# Recognizing a helical surface of a deazaflavin-dependent nitroreductase

A helical surface that mixes hydrophobic and charged side chains makes two demands on a partner: cover the nonpolar groups closely, and leave the charges with water or a counter-charge. The site on this deazaflavin-dependent nitroreductase from Mycobacteriaceae sets aromatic and aliphatic residues among lysine and arginines, then runs into a glycine-rich loop. The binder is a 68-residue miniprotein.

Target sequence: MANSRPRYMDTAAGDFVVKWISRLNTFLYRRGNGTGLGSTIGGIPVALLITTGRKTGQPRTSPLYFLRDGDTVVFAASKGGSDQHPMWYLNLRADPKVKVQIRDETLNLVAREATEDERNLYWPKLVAMYPTYEDYQSWTERKIPLVICEPA

Starting binder: EKSFSDKSMEEFEKRLDKMIESGELDLKDEEYSIRFSMKDNSGYLEIVDKNGKILATARFDLEEIEDQ

The predicted pose of the binder on its target:
């Protein structure tokens, strides 16, 4: 079976890999002010999405691939094709005020789920940037949400 | 209270900060890469230069993680 979801991604080891790669990426991103080492994953630029933890009220930082369209920043809540939403998605549903850092620029934005028309516009662009998103979608019955972040 | 993995990562970050301060690790050098590897029930986070030299490594015990 080609393109099966790697088994380790559903285990504690897979959770560890995601957690610590993200922590290291965020650490380097902040030390380089969004340039150089840590500014990409797999050669694709990442942004830092900062949400408010829905249980703790504390800021939570997630390095994510992104699409920028004018003043709008778009993220896919893919969590590697998991059946569960990523925590940052749940956080921004509880408090939609977010910060997004792209390189040395930090934006104060308001997050919302994309409409169907917006998804039809942006999903193909996200797949063009990172084709693995199609694999992720095929691995779950959850329709991966797109998140639109824009100025208030 | 911090787990073993949290403490190991904090120590790794301290080592990285020292390397950045000394210039041993240049954050604008895009020829470095970050990789993850596994060997003998251990996970490794590595920073590697363009020549294949491992500049920094953090080791994690995968069995400890699964006990959570």
């Amino acid at each position: 079976m080609a393109n099966s979801r790697p088994r380790y991604m559903d285990t504690a080891a897979g959770d560890f890999v995601v957690k610590w790669i993200s922590r290291l990426n965020t650490f380097l991103y902040r030390r380089g002010n969004g340039t150089g080492l840590g500014s990409t994953i797999g050669g694709i630029p990442v942004a830092l999405l900062i949400t408010t933890g829905r249980k703790t009220g504390q800021p939570r930082t997630s390095p994510l691939y992104f699409l920028r369209d004018g003043d709008t920043v778009v993220f896919a809540a893919s969590k590697g094709g998991s059946d569960q939403h990523p925590m940052w998605y749940l956080n921004l549903r509880a408090d939609p005020k977010v910060k997004v850092q792209i390189r040395d620029e930090t934006l104060n934005l308001v997050a919302r789920e994309a409409t169907e028309d917006e998804r039809n516009l942006y999903w193909p662009k996200l797949v063009a940037m990172y084709p693995t998103y199609e694999d992720y979608q095929s691995w779950t019955e959850r329709k991966i949400p797109l998140v639109i972040c824009e100025p208030a | 209270e911090k787990s073993f993995s949290d403490k190991s990562m904090e120590e790794f970050e301290k080592r990285l900060d020292k390397m950045i301060e000394s210039g041993e690790l240049d954050l604008k050098d895009e020829e470095y890469s970050i990789r993850f590897s596994m060997k003998d029930n251990s996970g490794y986070l590595e920073i590697v230069d363009k020549n294949g030299k491992i500049l920094a490594t953090a080791r994690f015990d995968l069995e400890e993680i699964e006990d959570q």

Every structure here is a prediction, and every binding outcome is inferred from those structures without measurement. Each mutant is made from, and compared with, the baseline, meaning the best design so far.

## The first helix and the loop after it

The binder replacement F12K is predicted to diminish binding, and the baseline stays. The original phenylalanine rests against target L24, whereas the mutant yields no reliable model of the complex. A charged amine is plausibly a poor substitute at a nonpolar contact, though there is no trustworthy structure to show it.

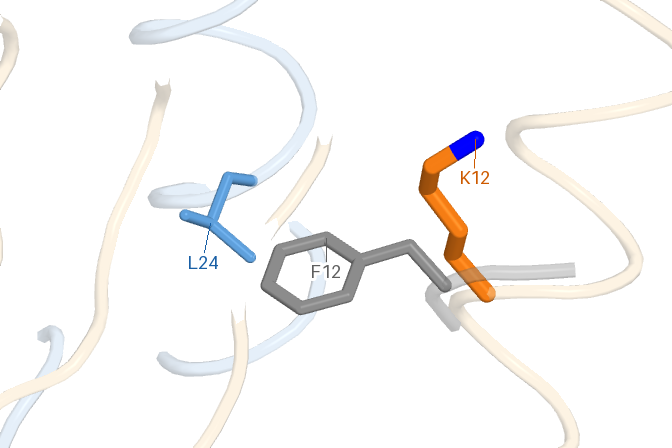
Binder F12K beside target L24, with the old side chain gray, the new one orange and target residues blue, as in all the close-ups. Throughout, dashed lines are the polar contacts of just the one model drawn; some don't hold up in repeat predictions, and the text doesn't count them.

With K28Q, predicted affinity is higher, and this mutant becomes the baseline. The lysine in the binder's loop only grazes target T35, while glutamine lies against it and forms a hydrogen bond. A neutral amide, able to donate or accept, seems well suited to a threonine. The binder also repositions, gaining contacts with target A13 and F16 while its D6 loses salt bridges to target K19 and R23, so the benefit may not be wholly local.

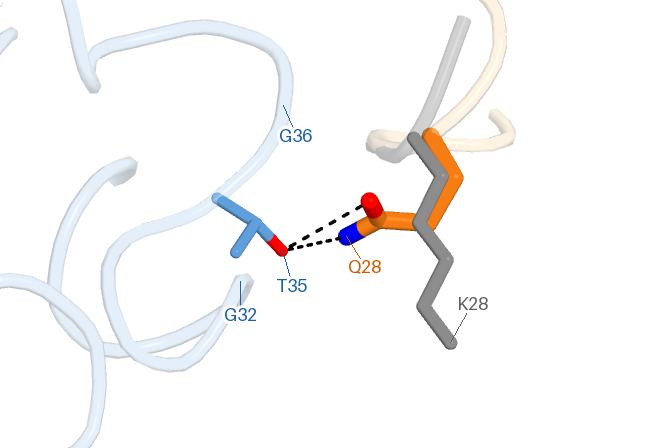
Binder K28Q with target G32, T35 and G36.

The double mutant Q28I and Y44L is predicted to bind far worse and is set aside. Isoleucine cannot keep the hydrogen bond to target T35 and touches target G32 instead. Binder Y44 only brushes target F16, and leucine there makes no lasting contact. The binder moves, and its L27 loses a backbone hydrogen bond to target L37. Weakened polar anchoring of the loop is a reasonable explanation, but the two replacements are not separated.

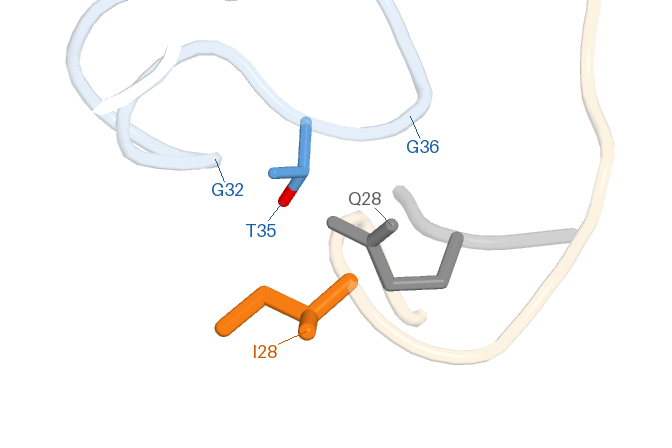
Binder Q28I with target G32, T35 and G36.

## The first strand and the binder's loops

On this baseline, I34F lowers predicted affinity and is not kept. Isoleucine in the binder's first strand meets target L24, L28 and L37; phenylalanine retains only L28 and L37. Binder L45 also loses its contacts with target F16, W20 and I21. In these surroundings, the larger ring appears to disturb neighbouring packing without covering more surface.

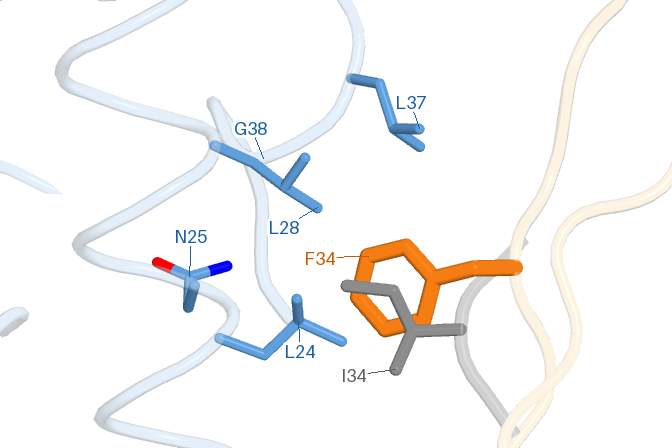
Binder I34F with target L24, N25, L28, L37 and G38.

I65H leaves predicted binding about the same, so isoleucine stays. Near the binder's C terminus, I65 lies against target D15 and F16, while histidine finds no consistent partner. That this contact can go at little cost suggests it is peripheral.

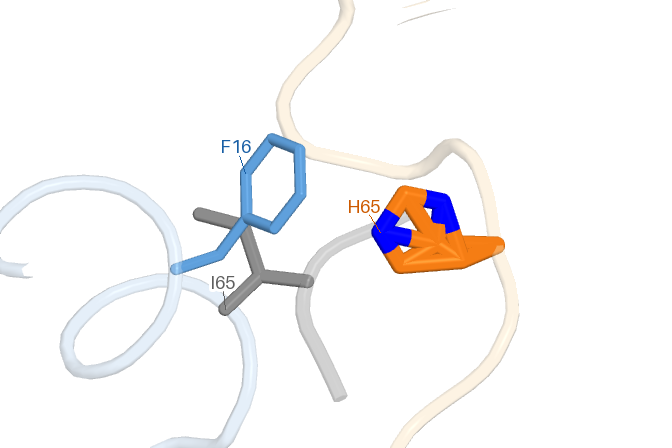
Binder I65H near target F16, with the old binder superimposed on the new pose.

Y32L is predicted to boost binding and is carried forward. Both tyrosine and leucine in this binder loop touch target L37, so the contacts do not explain the gain. A smaller, wholly nonpolar side chain may simply sit more comfortably against the target's leucine.

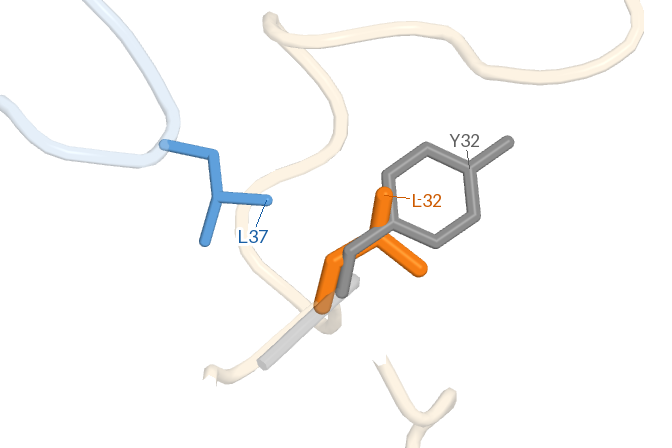
Binder Y32L with target L37.

## Around target W20 and L24

Together, D6S and F12A give a much lower predicted affinity, and neither is retained. In the current model, binder D6 forms a salt bridge with target R23, which serine cannot replace. Alanine still reaches target L24, but offers only a methyl group in place of a ring. The binder settles differently, its S5 leaving target W20 and its I34 leaving target L24. Lost charge pairing and lost bulk could both contribute.

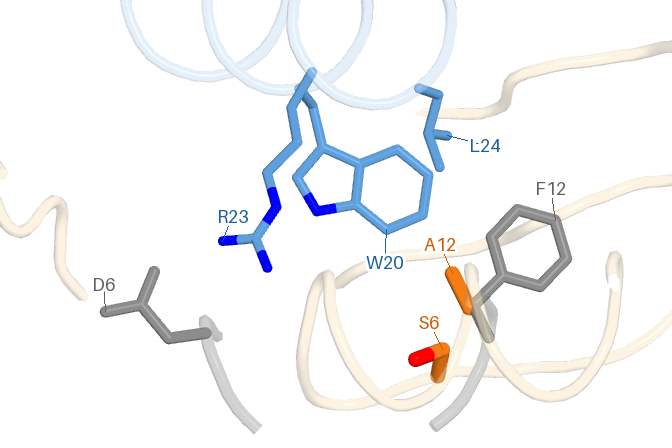
Binder F12A and D6S with target W20, R23 and L24.

The mutant F12W is predicted to bind worse, leaving the baseline unchanged. Tryptophan touches target L24 just as phenylalanine does, so the contacts give no clear cause. Taken with the lysine and alanine mutants, the result suggests that this binder position prefers a nonpolar group of about phenylalanine's size.

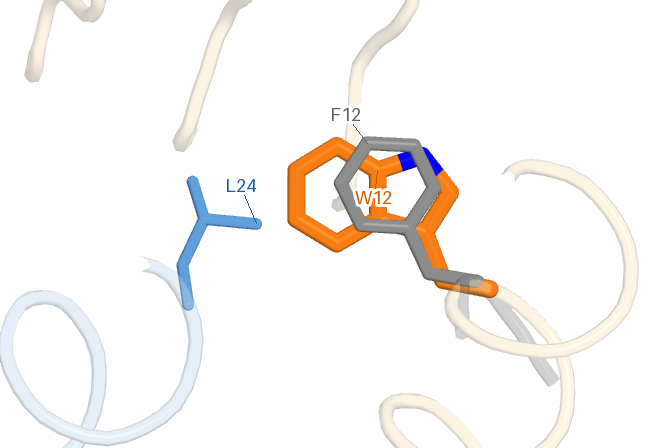
Binder F12W with target L24.

Predicted affinity hardly moves with L45E, which is not adopted. Leucine in the binder's second strand contacts target F16, W20, I21 and L24. Glutamate keeps I21 and L24 and adds a hydrogen bond to the backbone of I21. That bond, along with a new contact between binder D6 and target W20, may offset the lost aromatic contacts.

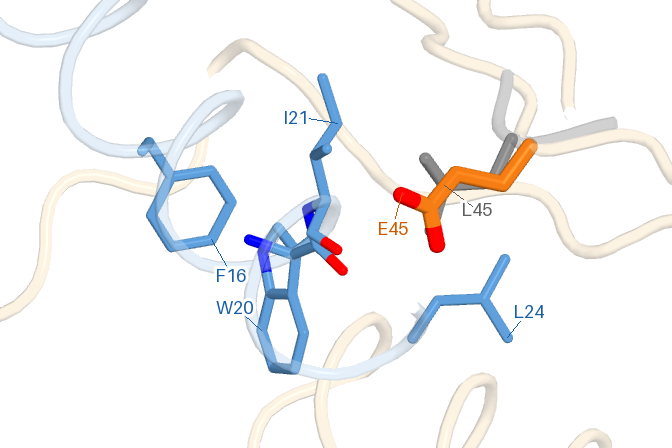
Binder L45E with target F16, W20, I21 and L24.

## The target's loop and aromatic side chains

L27D is likewise predicted to bind about as well as the baseline, and leucine stays. Binder L27 leans on target R31 and L37 and makes a backbone-to-backbone hydrogen bond with L37. Aspartate gives up the packing but preserves that bond, while binder Q28 gains one to the backbone of target T35. Main-chain pairing may matter more here than the side chain does.

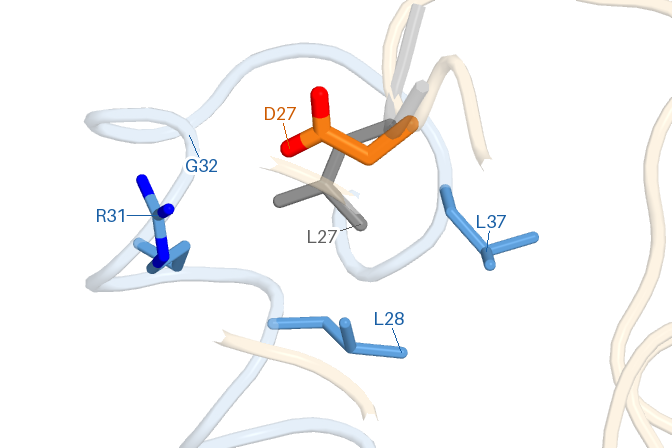
Binder L27D with target L28, R31, G32 and L37.

Combining L16F with I65L is predicted to diminish binding sharply, and the pair is dropped. In the baseline, binder L16 rests on target F27, and binder I65 on target A12 and D15. No dependable arrangement emerges for the mutant. Since position 65 tolerates histidine, suspicion falls on the added bulk at binder position 16, but that replacement is never tested alone.

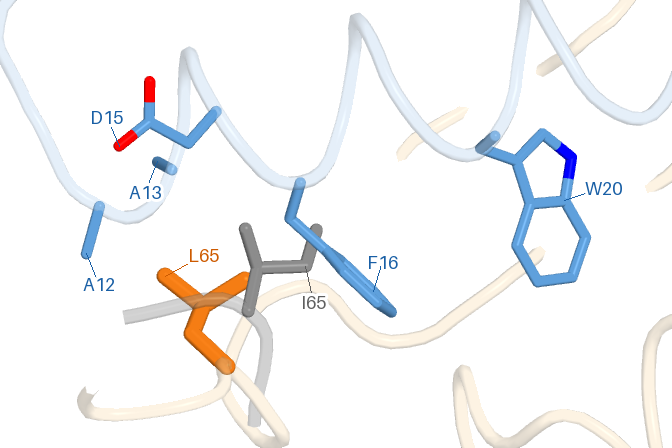
Binder I65L with target A12, A13, D15, F16 and W20.

F36L makes no appreciable difference to predicted binding and is not taken up. Phenylalanine in the binder's first strand covers target F16, V17 and I21. Leucine holds the latter two, and binder M38 picks up target F16. With a neighbour apparently able to compensate, an aromatic ring seems optional here.

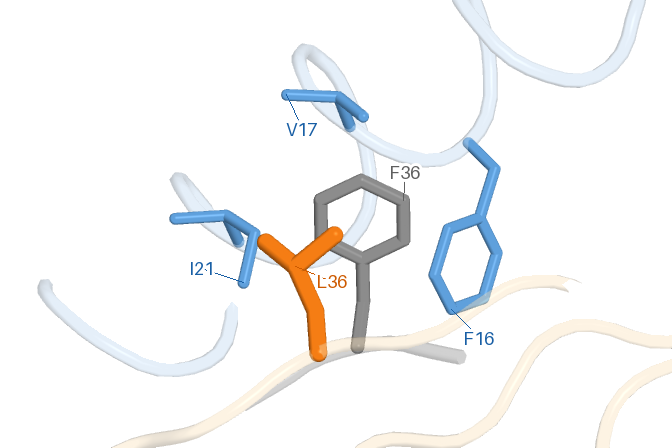
Binder F36L with target F16, V17 and I21.

For E13Y with F60G, predicted affinity is lower, so the baseline stands. Tyrosine stays against target F27 but trades the glutamate's salt bridge with target R23 for a hydrogen bond to that residue's backbone. Binder F60, in the third strand, lies against target F16 and W20, whereas glycine scarcely reaches F16. Binder M9 also loses target R23 and L24. Either the missing charge or the missing ring could be responsible.

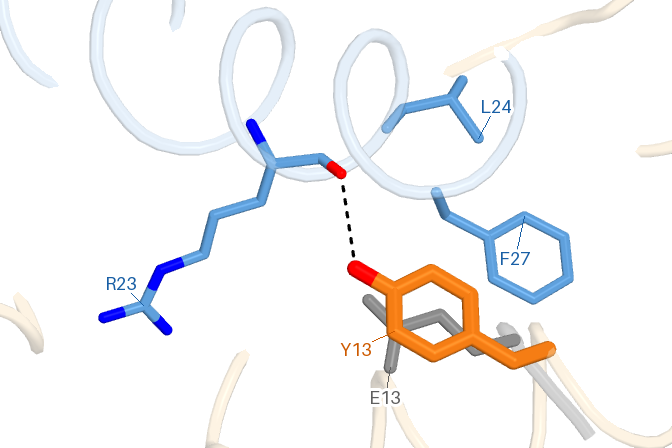
Binder E13Y with target R23, L24 and F27.

## The patch around target L37

Made again on the present baseline, I34F is predicted to boost binding and is kept. This time the ring preserves the isoleucine's contacts with target L24, L28 and L37 and extends to I21, N25 and G38, although binder M38 loses target A13 and binder L45 loses target F16. The only sequence difference from the earlier attempt is Y32L. The smaller residue at binder position 32 may let the ring settle between the target's helix and loop, an example of how one replacement's value can depend on another.

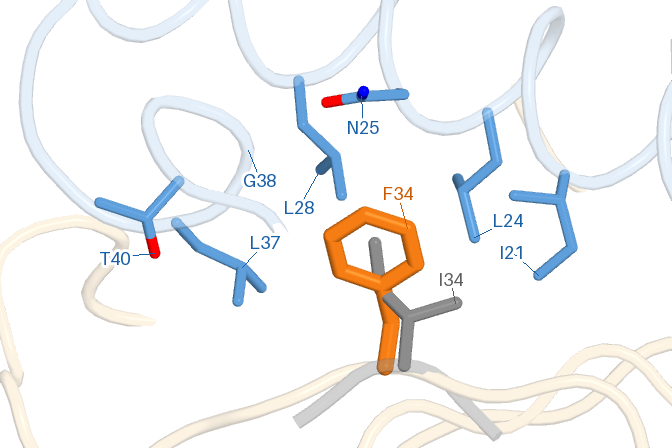
Binder I34F with target I21, L24, N25, L28, L37, G38 and T40.

The mutant carrying L27R and L62F is predicted to bind much worse and is discarded. Arginine keeps the backbone hydrogen bond to target L37 but no longer packs against it, and it brings a positive charge alongside target R31. At binder position 62, leucine's contact with target F16 gives way to phenylalanine's with target A13. The binder is displaced, and its F34 and I47 both leave target L37. Charge repulsion would fit the tolerance of aspartate at position 27, but L62F may contribute too.

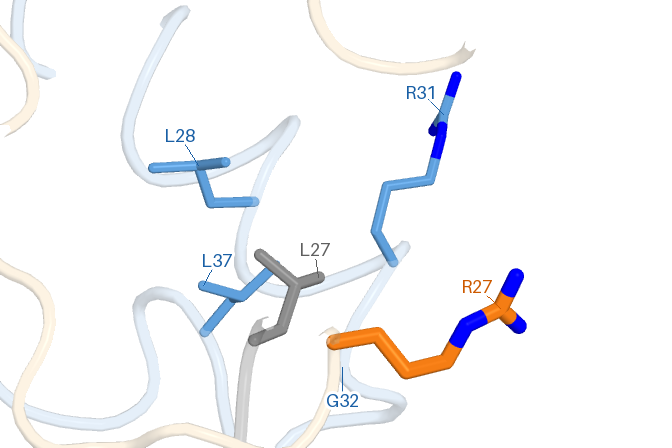
Binder L27R with target L28, R31, G32 and L37.

## The surface from target F16 to R23

D6E and E10R together raise predicted affinity, giving a new baseline. In the preceding model, binder D6 only skims target K19 and W20; the longer glutamate lies against W20 and forms a salt bridge with target R23. Binder E10 has little contact with R23, and arginine puts a like charge close to it, which would ordinarily be unfavorable. The glutamate's reach is the more obvious explanation, though neither replacement is isolated.

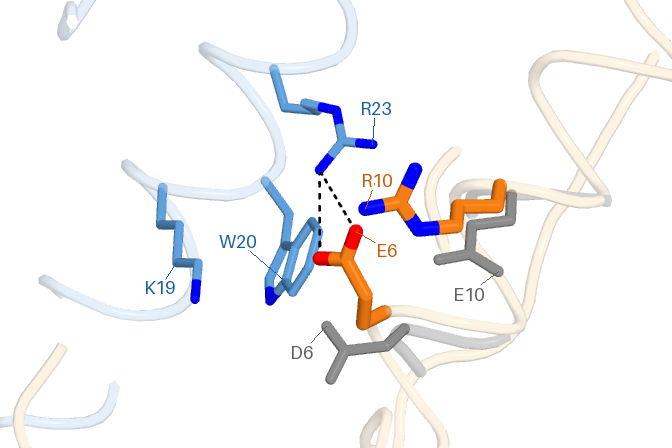
Binder D6E and E10R with target K19, W20 and R23.

Predicted affinity falls steeply with R35K and F60Q, and both are left behind. Binder R35 makes only glancing contact with target I21, and lysine makes none that persists. Glutamine still touches target F16 and W20, but sets a polar amide against their rings. Binder S5 and E6 lose target W20, and binder F34 loses target G38, despite some new contacts elsewhere. Poorer nonpolar cover may explain the drop, though R35K cannot be excluded.

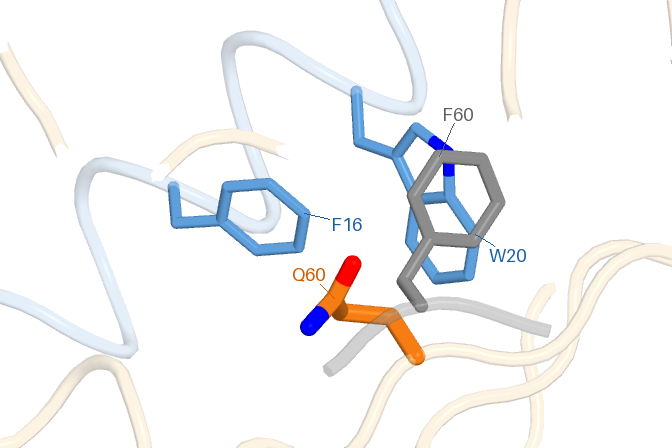
Binder F60Q with target F16 and W20.

I47V with F60L leaves predicted binding essentially level, and the baseline is unchanged. The shorter valine in the binder's second strand almost withdraws from target L37, which isoleucine contacts. Leucine, like phenylalanine, meets target F16 and W20. Compared with the glycine and glutamine mutants, this suggests that position 60 needs nonpolar bulk more than aromaticity, although each of these mutants carries a second replacement.

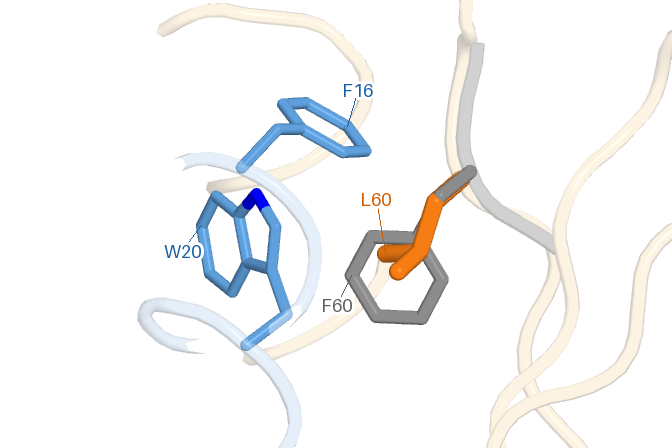
Binder F60L with target F16 and W20.

## The assembled interface

The best design carries D6E, E10R, K28Q, Y32L and I34F. It is predicted to bind far better than the starting binder, and its interface is modelled with confidence.

Final binder: EKSFSEKSMREFEKRLDKMIESGELDLQDEELSFRFSMKDNSGYLEIVDKNGKILATARFDLEEIEDQ

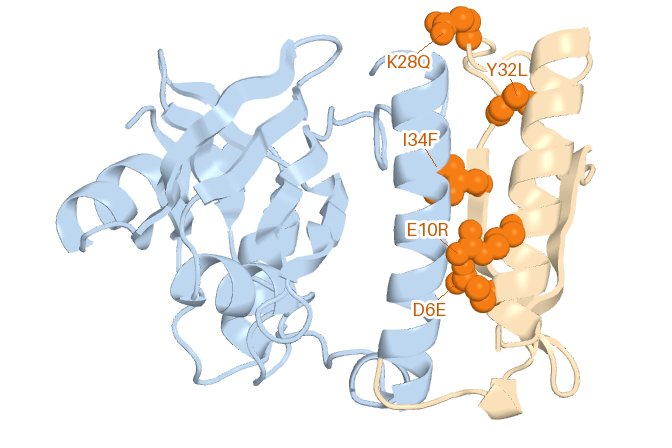
The whole final complex, with the target pale blue, the binder pale orange and side chains that differ from the start shown as orange spheres.

The predictions favor broad nonpolar cover of the target's helical face. Binder M9 and F12 meet target L24, and binder L16 meets target F27. Phenylalanine at binder position 34, provided position 32 is leucine, spans from target I21 to L37 and G38. Binder positions 36 and 60 cover the region around target F16, W20 and I21, and appear to accept phenylalanine or leucine. Binder positions 45 and 65 are more forgiving.

Around that core, the predictions favor matched polar partners: binder E6 and E13 for target R23, binder D17 for target R31, binder Q28 for target T35, and the backbone of binder residue 27 for that of target L37.

They disfavor lysine or tryptophan at binder position 12, and phenylalanine at 34 while tyrosine occupies 32. On the less certain evidence of paired replacements, they also argue against alanine at 12, added bulk at 16, arginine at 27, isoleucine at 28, glycine or glutamine at 60, and removing the acidic side chains that face target R23.